User: The target is a DUF1508 domain-containing protein from Apibacter, possibly just one domain of it.

Target sequence: MIYPRNNKKFYFEIDKNEDNLFYFQLKDEEGNIYLERGAYTYKTNCKHGIKSVIRNSKNRERFIIKQASNKKWTCSLTAGNGRAIAFTPYFKTKFRIEKFVEDLPRKVHLAKFSDKTKRIPQWTINN

Starting binder: QFHLSFFFYFFFRHPPSFLPSDPEARYKFMEKAFKKALKAAKNGKSPSSSSSSDDPDYDALRYLSGYSAEELEVLLRILRRYRRRYRRRQ

Here is the predicted structure of the unmutated complex.
Amino acid sequence: MIYPRNNKKFYFEIDKNEDNLFYFQLKDEEGNIYLERGAYTYKTNCKHGIKSVIRNSKNRERFIIKQASNKKWTCSLTAGNGRAIAFTPYFKTKFRIEKFVEDLPRKVHLAKFSDKTKRIPQWTINN
Amino acid sequence: QFHLSFFFYFFFRHPPSFLPSDPEARYKFMEKAFKKALKAAKNGKSPSSSSSSDDPDYDALRYLSGYSAEELEVLLRILRRYRRRYRRRQ
Repeated sequence: MIYPRNNKKFYFEIDKNEDNLFYFQLKDEEGNIYLERGAYTYKTNCKHGIKSVIRNSKNRERFIIKQASNKKWTCSLTAGNGRAIAFTPYFKTKFRIEKFVEDLPRKVHLAKFSDKTKRIPQWTINN
Repeated sequence: QFHLSFFFYFFFRHPPSFLPSDPEARYKFMEKAFKKALKAAKNGKSPSSSSSSDDPDYDALRYLSGYSAEELEVLLRILRRYRRRYRRRQ
């Protein structure tokens, strides 16, 4: 396929839970979650977390794939100081998480922004 | 899927075979993990560096390693609030 048929849109969504803790998720229009992190006490910290994901996703070494104690596979994205800044879903096999992670930098760079704690989108970080 | 609290998203959404089935034991487990992560954060260390991948708290410590000491203190206070509410309903 020269053209992907699916011009799927990706976005970083900010929301808050019942405890007024902010979190973000990288999602598509179907609601599939690709990366997420929370809980932040301030929305500005959550926004900084998204910016950190964008910067660090450019470095393949910062994606750390590990098998969790439930025998499923997951990946964390780390900052330069080694702190985990985002996490993928869990997968049954290493091959599936490796394939999933391989495409994450593209999704991150294509992503737009949505702040569900407001009525209108606030950011265009990469554009 | 409806998610009411982010705290339990990673601990209860996926097979929680490493988590105790008793709710009070779950709160005790999570509080221990938060305390360990907070101690490591105050000392500038990674909590996962002292834990193997087979350790039952490894996933929790790996998740908590991304928070500052200040954030962990707030989250632990919230966890303790949920635990108190649970005890009152017993």

Expert: Every structure and outcome here is a computed prediction, with no binding measurements behind it.

User: What does the binder mutation S68R do in the first trial?

Expert: Predicted binding is essentially unchanged. Ser68, in a loop, only grazes the target's Arg83, and arginine merely brushes the target's Asn45 as the pose shifts. The starting binder remains the working design.

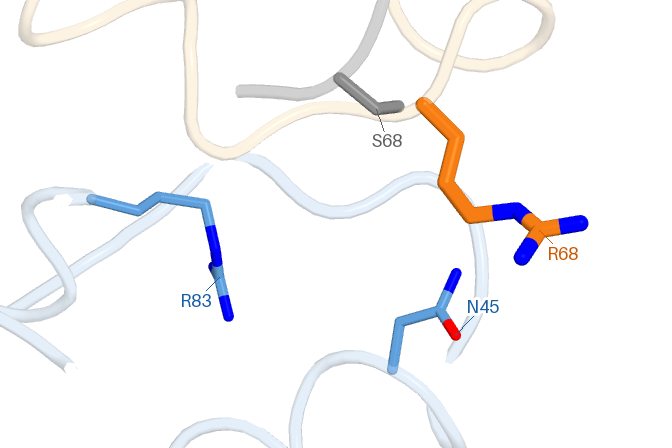
S68R near the target's Asn45 and Arg83, with the old side chain gray, the new one orange and target residues blue. Dashes in these pictures mark polar contacts in a single prediction; the discussion ignores those that don't recur across predictions.

User: What about I78N, in helix 4?

Expert: It scores far below the working design and is dropped. Ile78 rests against the target's Leu21, whereas the asparagine variant has no reliable placement. A polar amide is probably a poor partner for that greasy side chain.

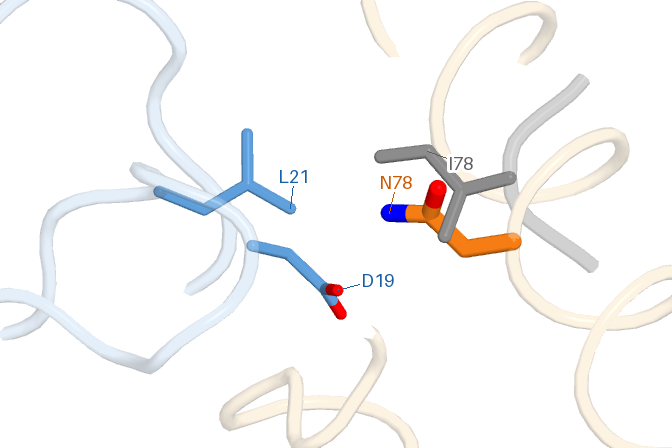
I78N beside the target's Asp19 and Leu21.

User: How does Y67D fare?

Expert: Predicted binding is sharply reduced, so Tyr67 stays. This loop residue lies across the target's Arg37, Gly38 and Ala39 and hydrogen-bonds to the backbone of the latter two. Aspartate leaves the pose uncertain, presumably because it is too short and too polar to cover the strand as the ring does.

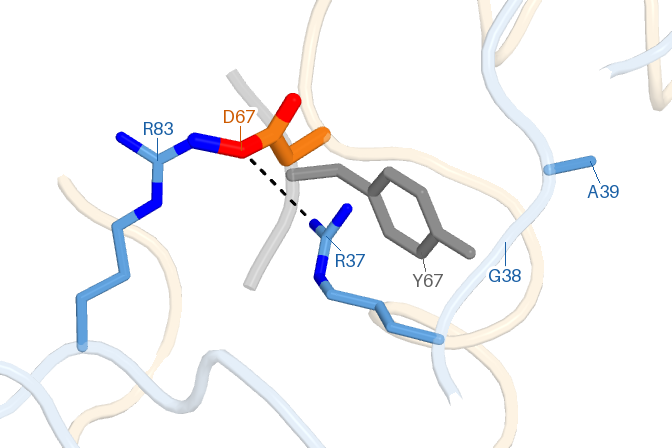
Y67D with the target's Arg37, Gly38, Ala39 and Arg83.

User: And S65V, in the same loop?

Expert: This scores far below the working design, with no dependable pose, and is discarded. Ser65 makes only glancing contact with the target's Arg83 and Ala84, which hardly explains the loss. The loop may be ill suited to a branched, nonpolar side chain here.

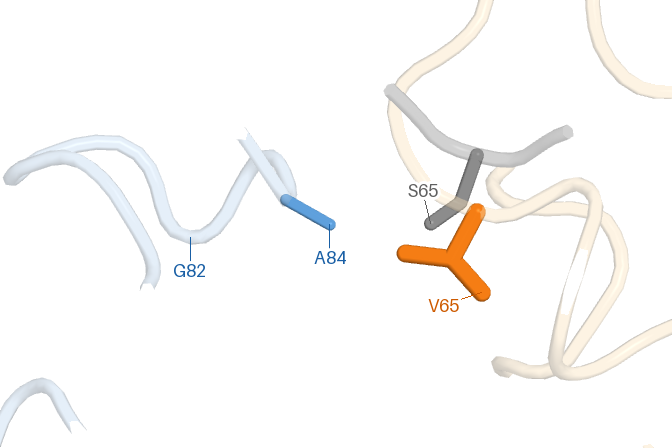
S65V near the target's Gly82 and Ala84.

User: What happens with I78E?

Expert: Predicted binding is greatly reduced and the binder's placement becomes unclear, so Ile78 is retained. Glutamate would put a charge against the target's Leu21, near its acidic Asp19. Together with the asparagine result, this suggests a need for a nonpolar side chain.

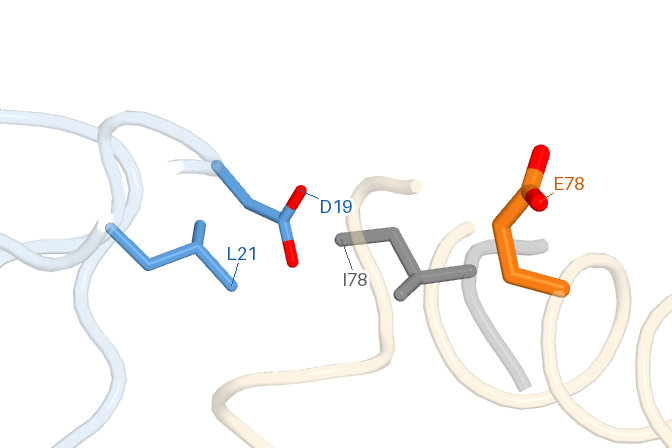
I78E beside the target's Asp19 and Leu21.

User: What does F7Y do in helix 1?

Expert: It scores level with the working design and is not adopted. The pose shifts, but neither ring holds a steady contact with the target, so the added hydroxyl seems to find no partner.

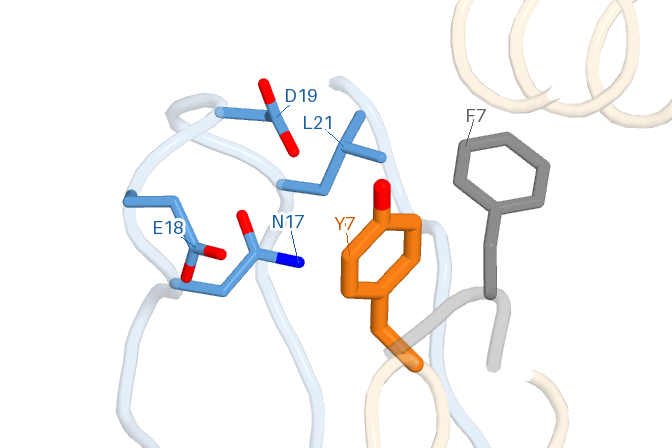
F7Y with the target's Asn17, Glu18, Asp19 and Leu21.

User: How about Y9Q+F10Y+Y58N+I78V?

Expert: Predicted binding is about the same, and none of these is carried forward. Gln9 gives up a faint touch on the target's Ile33 and Glu36, while position 10 has no lasting contact either way. Asn58 loses the packing on the target's Lys66, and Val78 only skims its Asp19 and Leu21. In the shifted pose, the binder's Glu71 gains a salt bridge to the target's Arg37, so gains may offset losses. Valine's being tolerated in this company fits a nonpolar preference at 78.

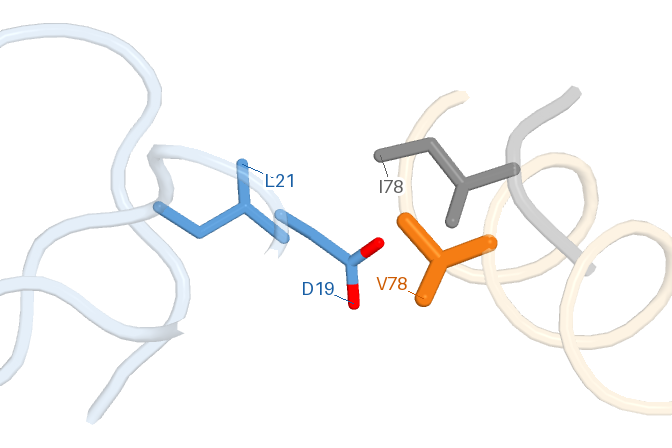
I78V beside the target's Asp19 and Leu21.

User: What comes of G66Y?

Expert: It scores below the working design, so glycine stays. The backbone of Gly66 hydrogen-bonds to the target's Arg37, and with tyrosine no trustworthy pose emerges. The bond needs no side chain, but the loop shape that presents it may depend on glycine's small size and flexibility.

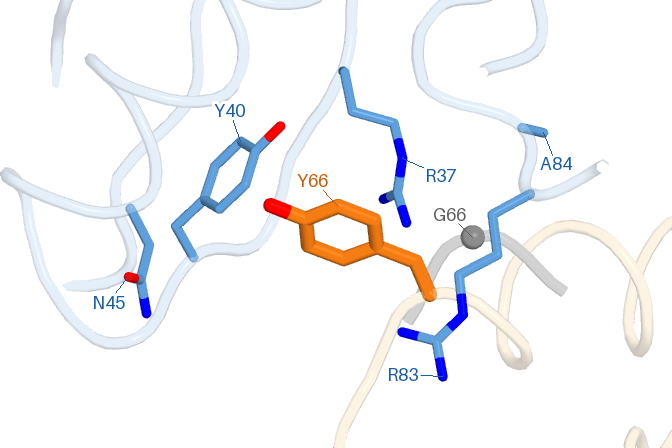
G66Y amid the target's Arg37, Tyr40, Asn45, Arg83 and Ala84.

User: And Y63R, in helix 3?

Expert: Predicted binding is improved, and this becomes the working design. Tyr63 packs on the target's Phe87 and hydrogen-bonds to its Gly38 backbone. Arginine keeps only the packing, an arrangement that can suit a long cationic side chain beside an aromatic ring. The pose shifts, bringing the binder's Phe10 onto the target's Gly38 while Tyr58 leaves the target's Lys66. The contacts alone do not clearly account for the gain.

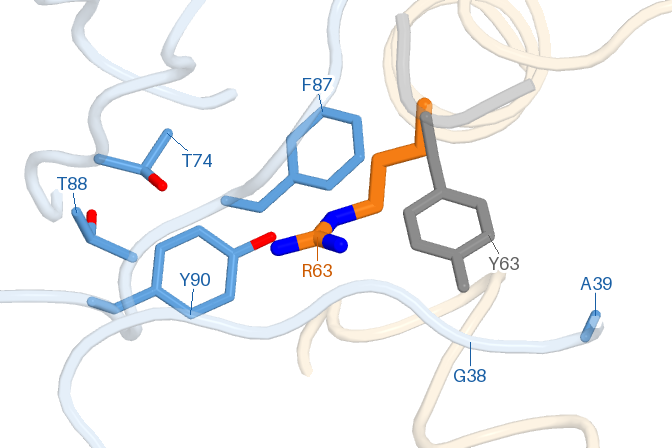
Y63R with the target's Gly38, Ala39, Thr74, Phe87, Thr88 and Tyr90.

User: What is the effect of D59N?

Expert: The variant scores far below the new working design and is set aside. Asp59, in helix 3, hydrogen-bonds to both the side chain and backbone of the target's Ser69. Asparagine is similar in size, yet yields no convincing pose, which suggests that the charged carboxylate matters.

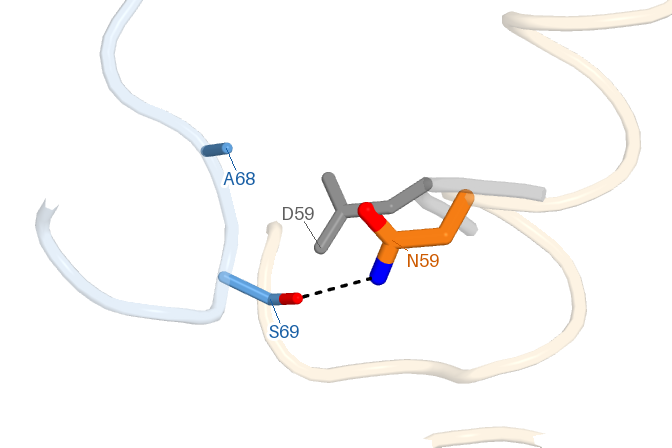
D59N beside the target's Ala68 and Ser69.

User: How does E71W turn out?

Expert: Predicted binding is heavily reduced, so Glu71 remains. In the working design, this helix 4 residue forms a salt bridge with the target's Arg37. Tryptophan cannot supply that charge pairing and adds bulk, either of which could explain why the pose is no longer well defined.

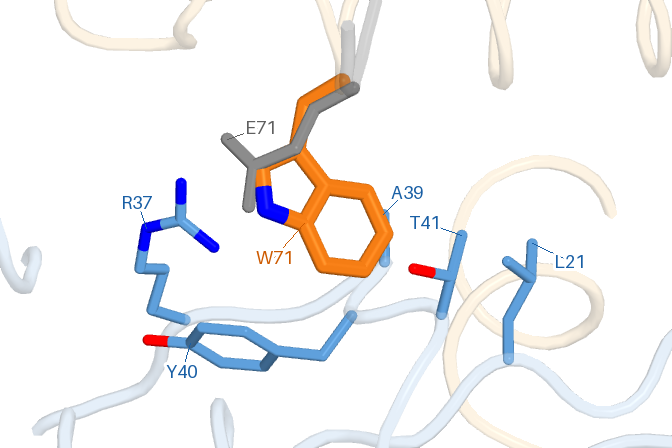
E71W, laid onto the earlier design's pose, with the target's Leu21, Arg37, Ala39, Tyr40 and Thr41.

User: What about F11W+R63E+S65K+Y82G?

Expert: The combination scores far below the working design, has no reliable pose and is dropped. It enlarges Phe11 where it meets the target's Ala39, reverses the charge of Arg63 against the target's Phe87, and puts lysine near the target's positive Arg83. It also removes Tyr82's packing and hydrogen bond with the target's Asp19. Any of these could contribute, and none can be singled out.

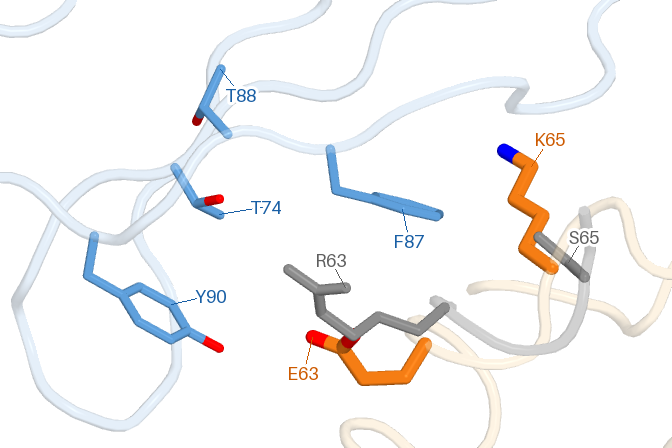
R63E and S65K, laid onto the earlier design's pose, with the target's Thr74, Phe87, Thr88 and Tyr90.

User: What does F6M do?

Expert: Predicted binding is effectively unchanged, and Phe6 is kept. Both side chains pack on the target's Asn17 and Tyr23, so a flexible hydrophobic residue appears to serve as well as a ring at this helix 1 position.

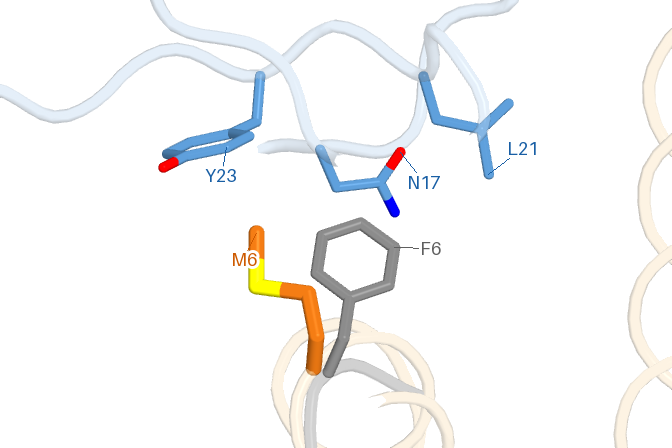
F6M with the target's Asn17, Leu21 and Tyr23.

User: And H14V, in the loop after helix 1?

Expert: It scores above the working design and takes its place. At this stage His14 packs on the target's Asn70, while valine reaches its Ala68 and Tyr90 as well. A compact nonpolar side chain plausibly nestles better between a methyl group and a ring. The binder's His3 also gains a hydrogen bond to the target's Asp19, and Phe6 settles on the target's Ala39.

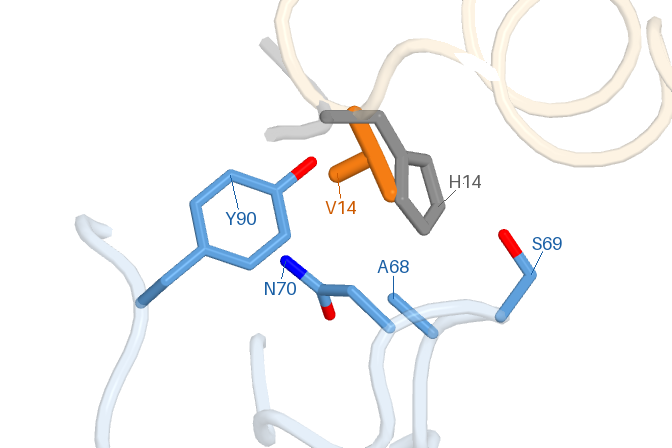
H14V with the target's Ala68, Ser69, Asn70 and Tyr90.

User: How does F11Q+S17D+R62W+S65D fare?

Expert: Predicted binding is improved, and the whole set enters the working design. Arg62 packs only on the target's Lys66, but tryptophan's broad ring also covers its Thr74, Cys75, Ser76 and Phe87. Asp17 hydrogen-bonds to the target's Asn70, where serine had no steady contact. Asp65 trades serine's light touch on the target's Arg83 for packing on its Ala84 and a hydrogen bond to that residue's backbone. Gln11 only grazes the target's Ala39 and its surroundings, where phenylalanine had packed.

The pose shifts too. The binder's Arg13, Pro15 and Phe18 gain packing, while His3 and Phe6 lose contacts. Since the mutations arrive together, no single one can take the credit.

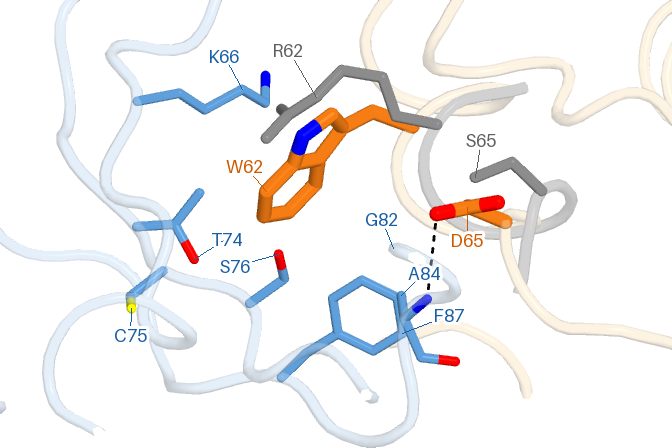
R62W and S65D with the target's Lys66, Thr74, Cys75, Ser76, Gly82, Ala84 and Phe87.

User: What does D59N do in this background?

Expert: It scores below the working design, so Asp59 stays. Asparagine preserves the packing on the target's Ala68 and the hydrogen bonds to its Ser69, but loses the salt bridge that aspartate now makes with the target's Lys66. The binder's Asp65 also loses its backbone partner on the target's Ala84. The drop is smaller than before, but again points to the negative charge.

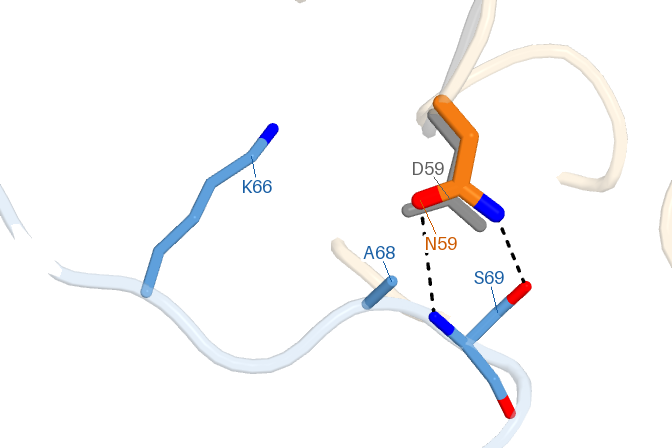
D59N with the target's Lys66, Ala68 and Ser69.

User: What about E70Y?

Expert: Predicted binding is about unchanged, and the mutation is not kept. Glu70, in helix 4, just brushes the target's Thr41 and Tyr42. Tyrosine packs on that threonine, and the binder's Tyr67 gains a hydrogen bond to the target's Gly38 backbone, but these additions bring no clear advantage.

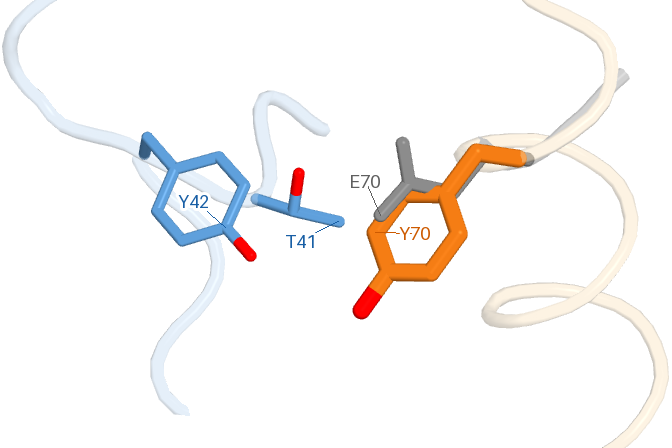
E70Y beside the target's Thr41 and Tyr42.

User: And E71R?

Expert: This scores far below the working design, so Glu71 is retained. Arginine gives up the salt bridge with the target's Arg37 and lies against its Tyr40 instead. The pose shifts, with the binder's Tyr67 and Leu75 leaving the target's Ala39, and Asp59 leaving its Ala68. Charge repulsion may contribute, though neutral tryptophan also fared badly, making the lost acid the likely common cause.

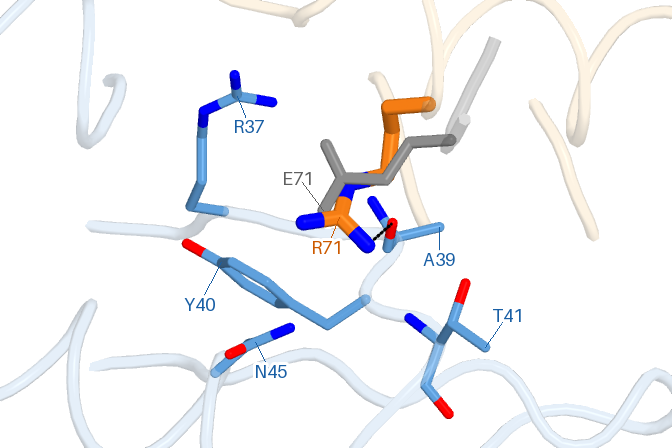
E71R with the target's Arg37, Ala39, Tyr40, Thr41 and Asn45.

User: How does Y58K come out?

Expert: Predicted binding is much the same, leaving the working design as it is. Tyr58 by now scarcely reaches the target's Lys66, and lysine makes no steady contact. As the earlier asparagine variant hinted, this position seems to contribute little.

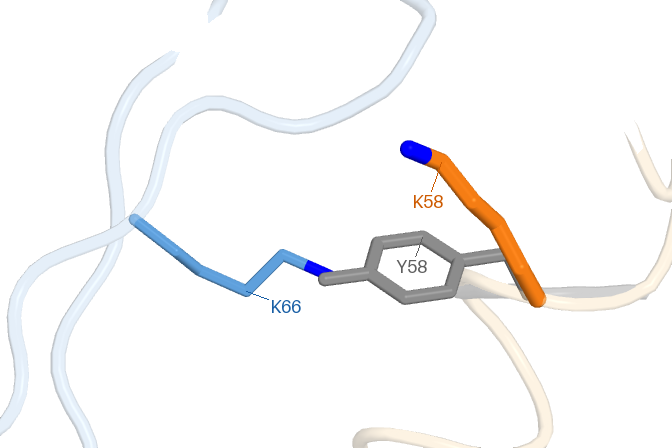
Y58K near the target's Lys66.

User: Which design is best overall?

Expert: The one carrying F11Q+H14V+S17D+R62W+Y63R+S65D scores far above the starting binder, with a confidently predicted interface.

Final sequence: QFHLSFFFYFQFRVPPDFLPSDPEARYKFMEKAFKKALKAAKNGKSPSSSSSSDDPDYDALWRLDGYSAEELEVLLRILRRYRRRYRRRQ

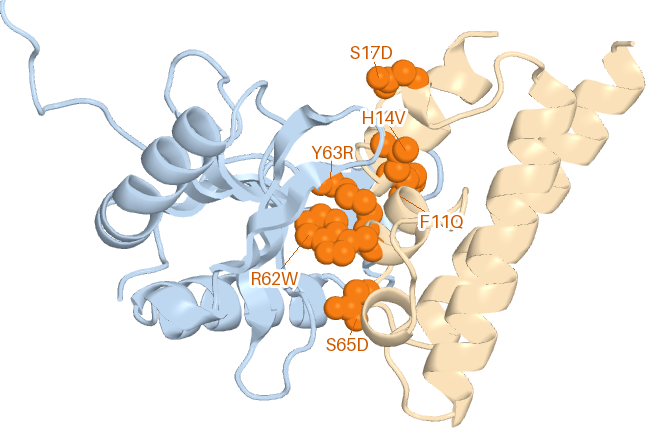
The whole final complex, with the target pale blue, the binder pale orange and the side chains that differ from the start as orange spheres.

User: What does this target want from a binder?

Expert: The predictions favor acids at binder positions 59 and 71, with Asp59 engaging the target's Lys66 and Ser69 and Glu71 pairing with its Arg37. Between them, they favor a tiny Gly66 and an aromatic Tyr67 along the target's strand from Arg37 to Ala39. Position 78 prefers a nonpolar side chain against the target's Leu21, while Arg81 and Tyr82 hold the target's Asp19, although neither was tested alone.

Arginine is favored over tyrosine at 63, by the target's Phe87. Valine is favored over histidine at 14, though in the final pose it is the binder's Phe18 that covers the target's Ala68, Asn70 and Tyr90. A broad Trp62 and hydrogen-bonding aspartates at 17 and 65 are supported only as a group with Gln11. Positions 6, 7, 58, 68 and 70 tolerate the substitutions tried.

The predictions argue against removing the negative charge at 59 or 71, placing valine at 65 or a bulky ring at 66, swapping Tyr67 for a short acid, and putting polar or charged side chains at 78.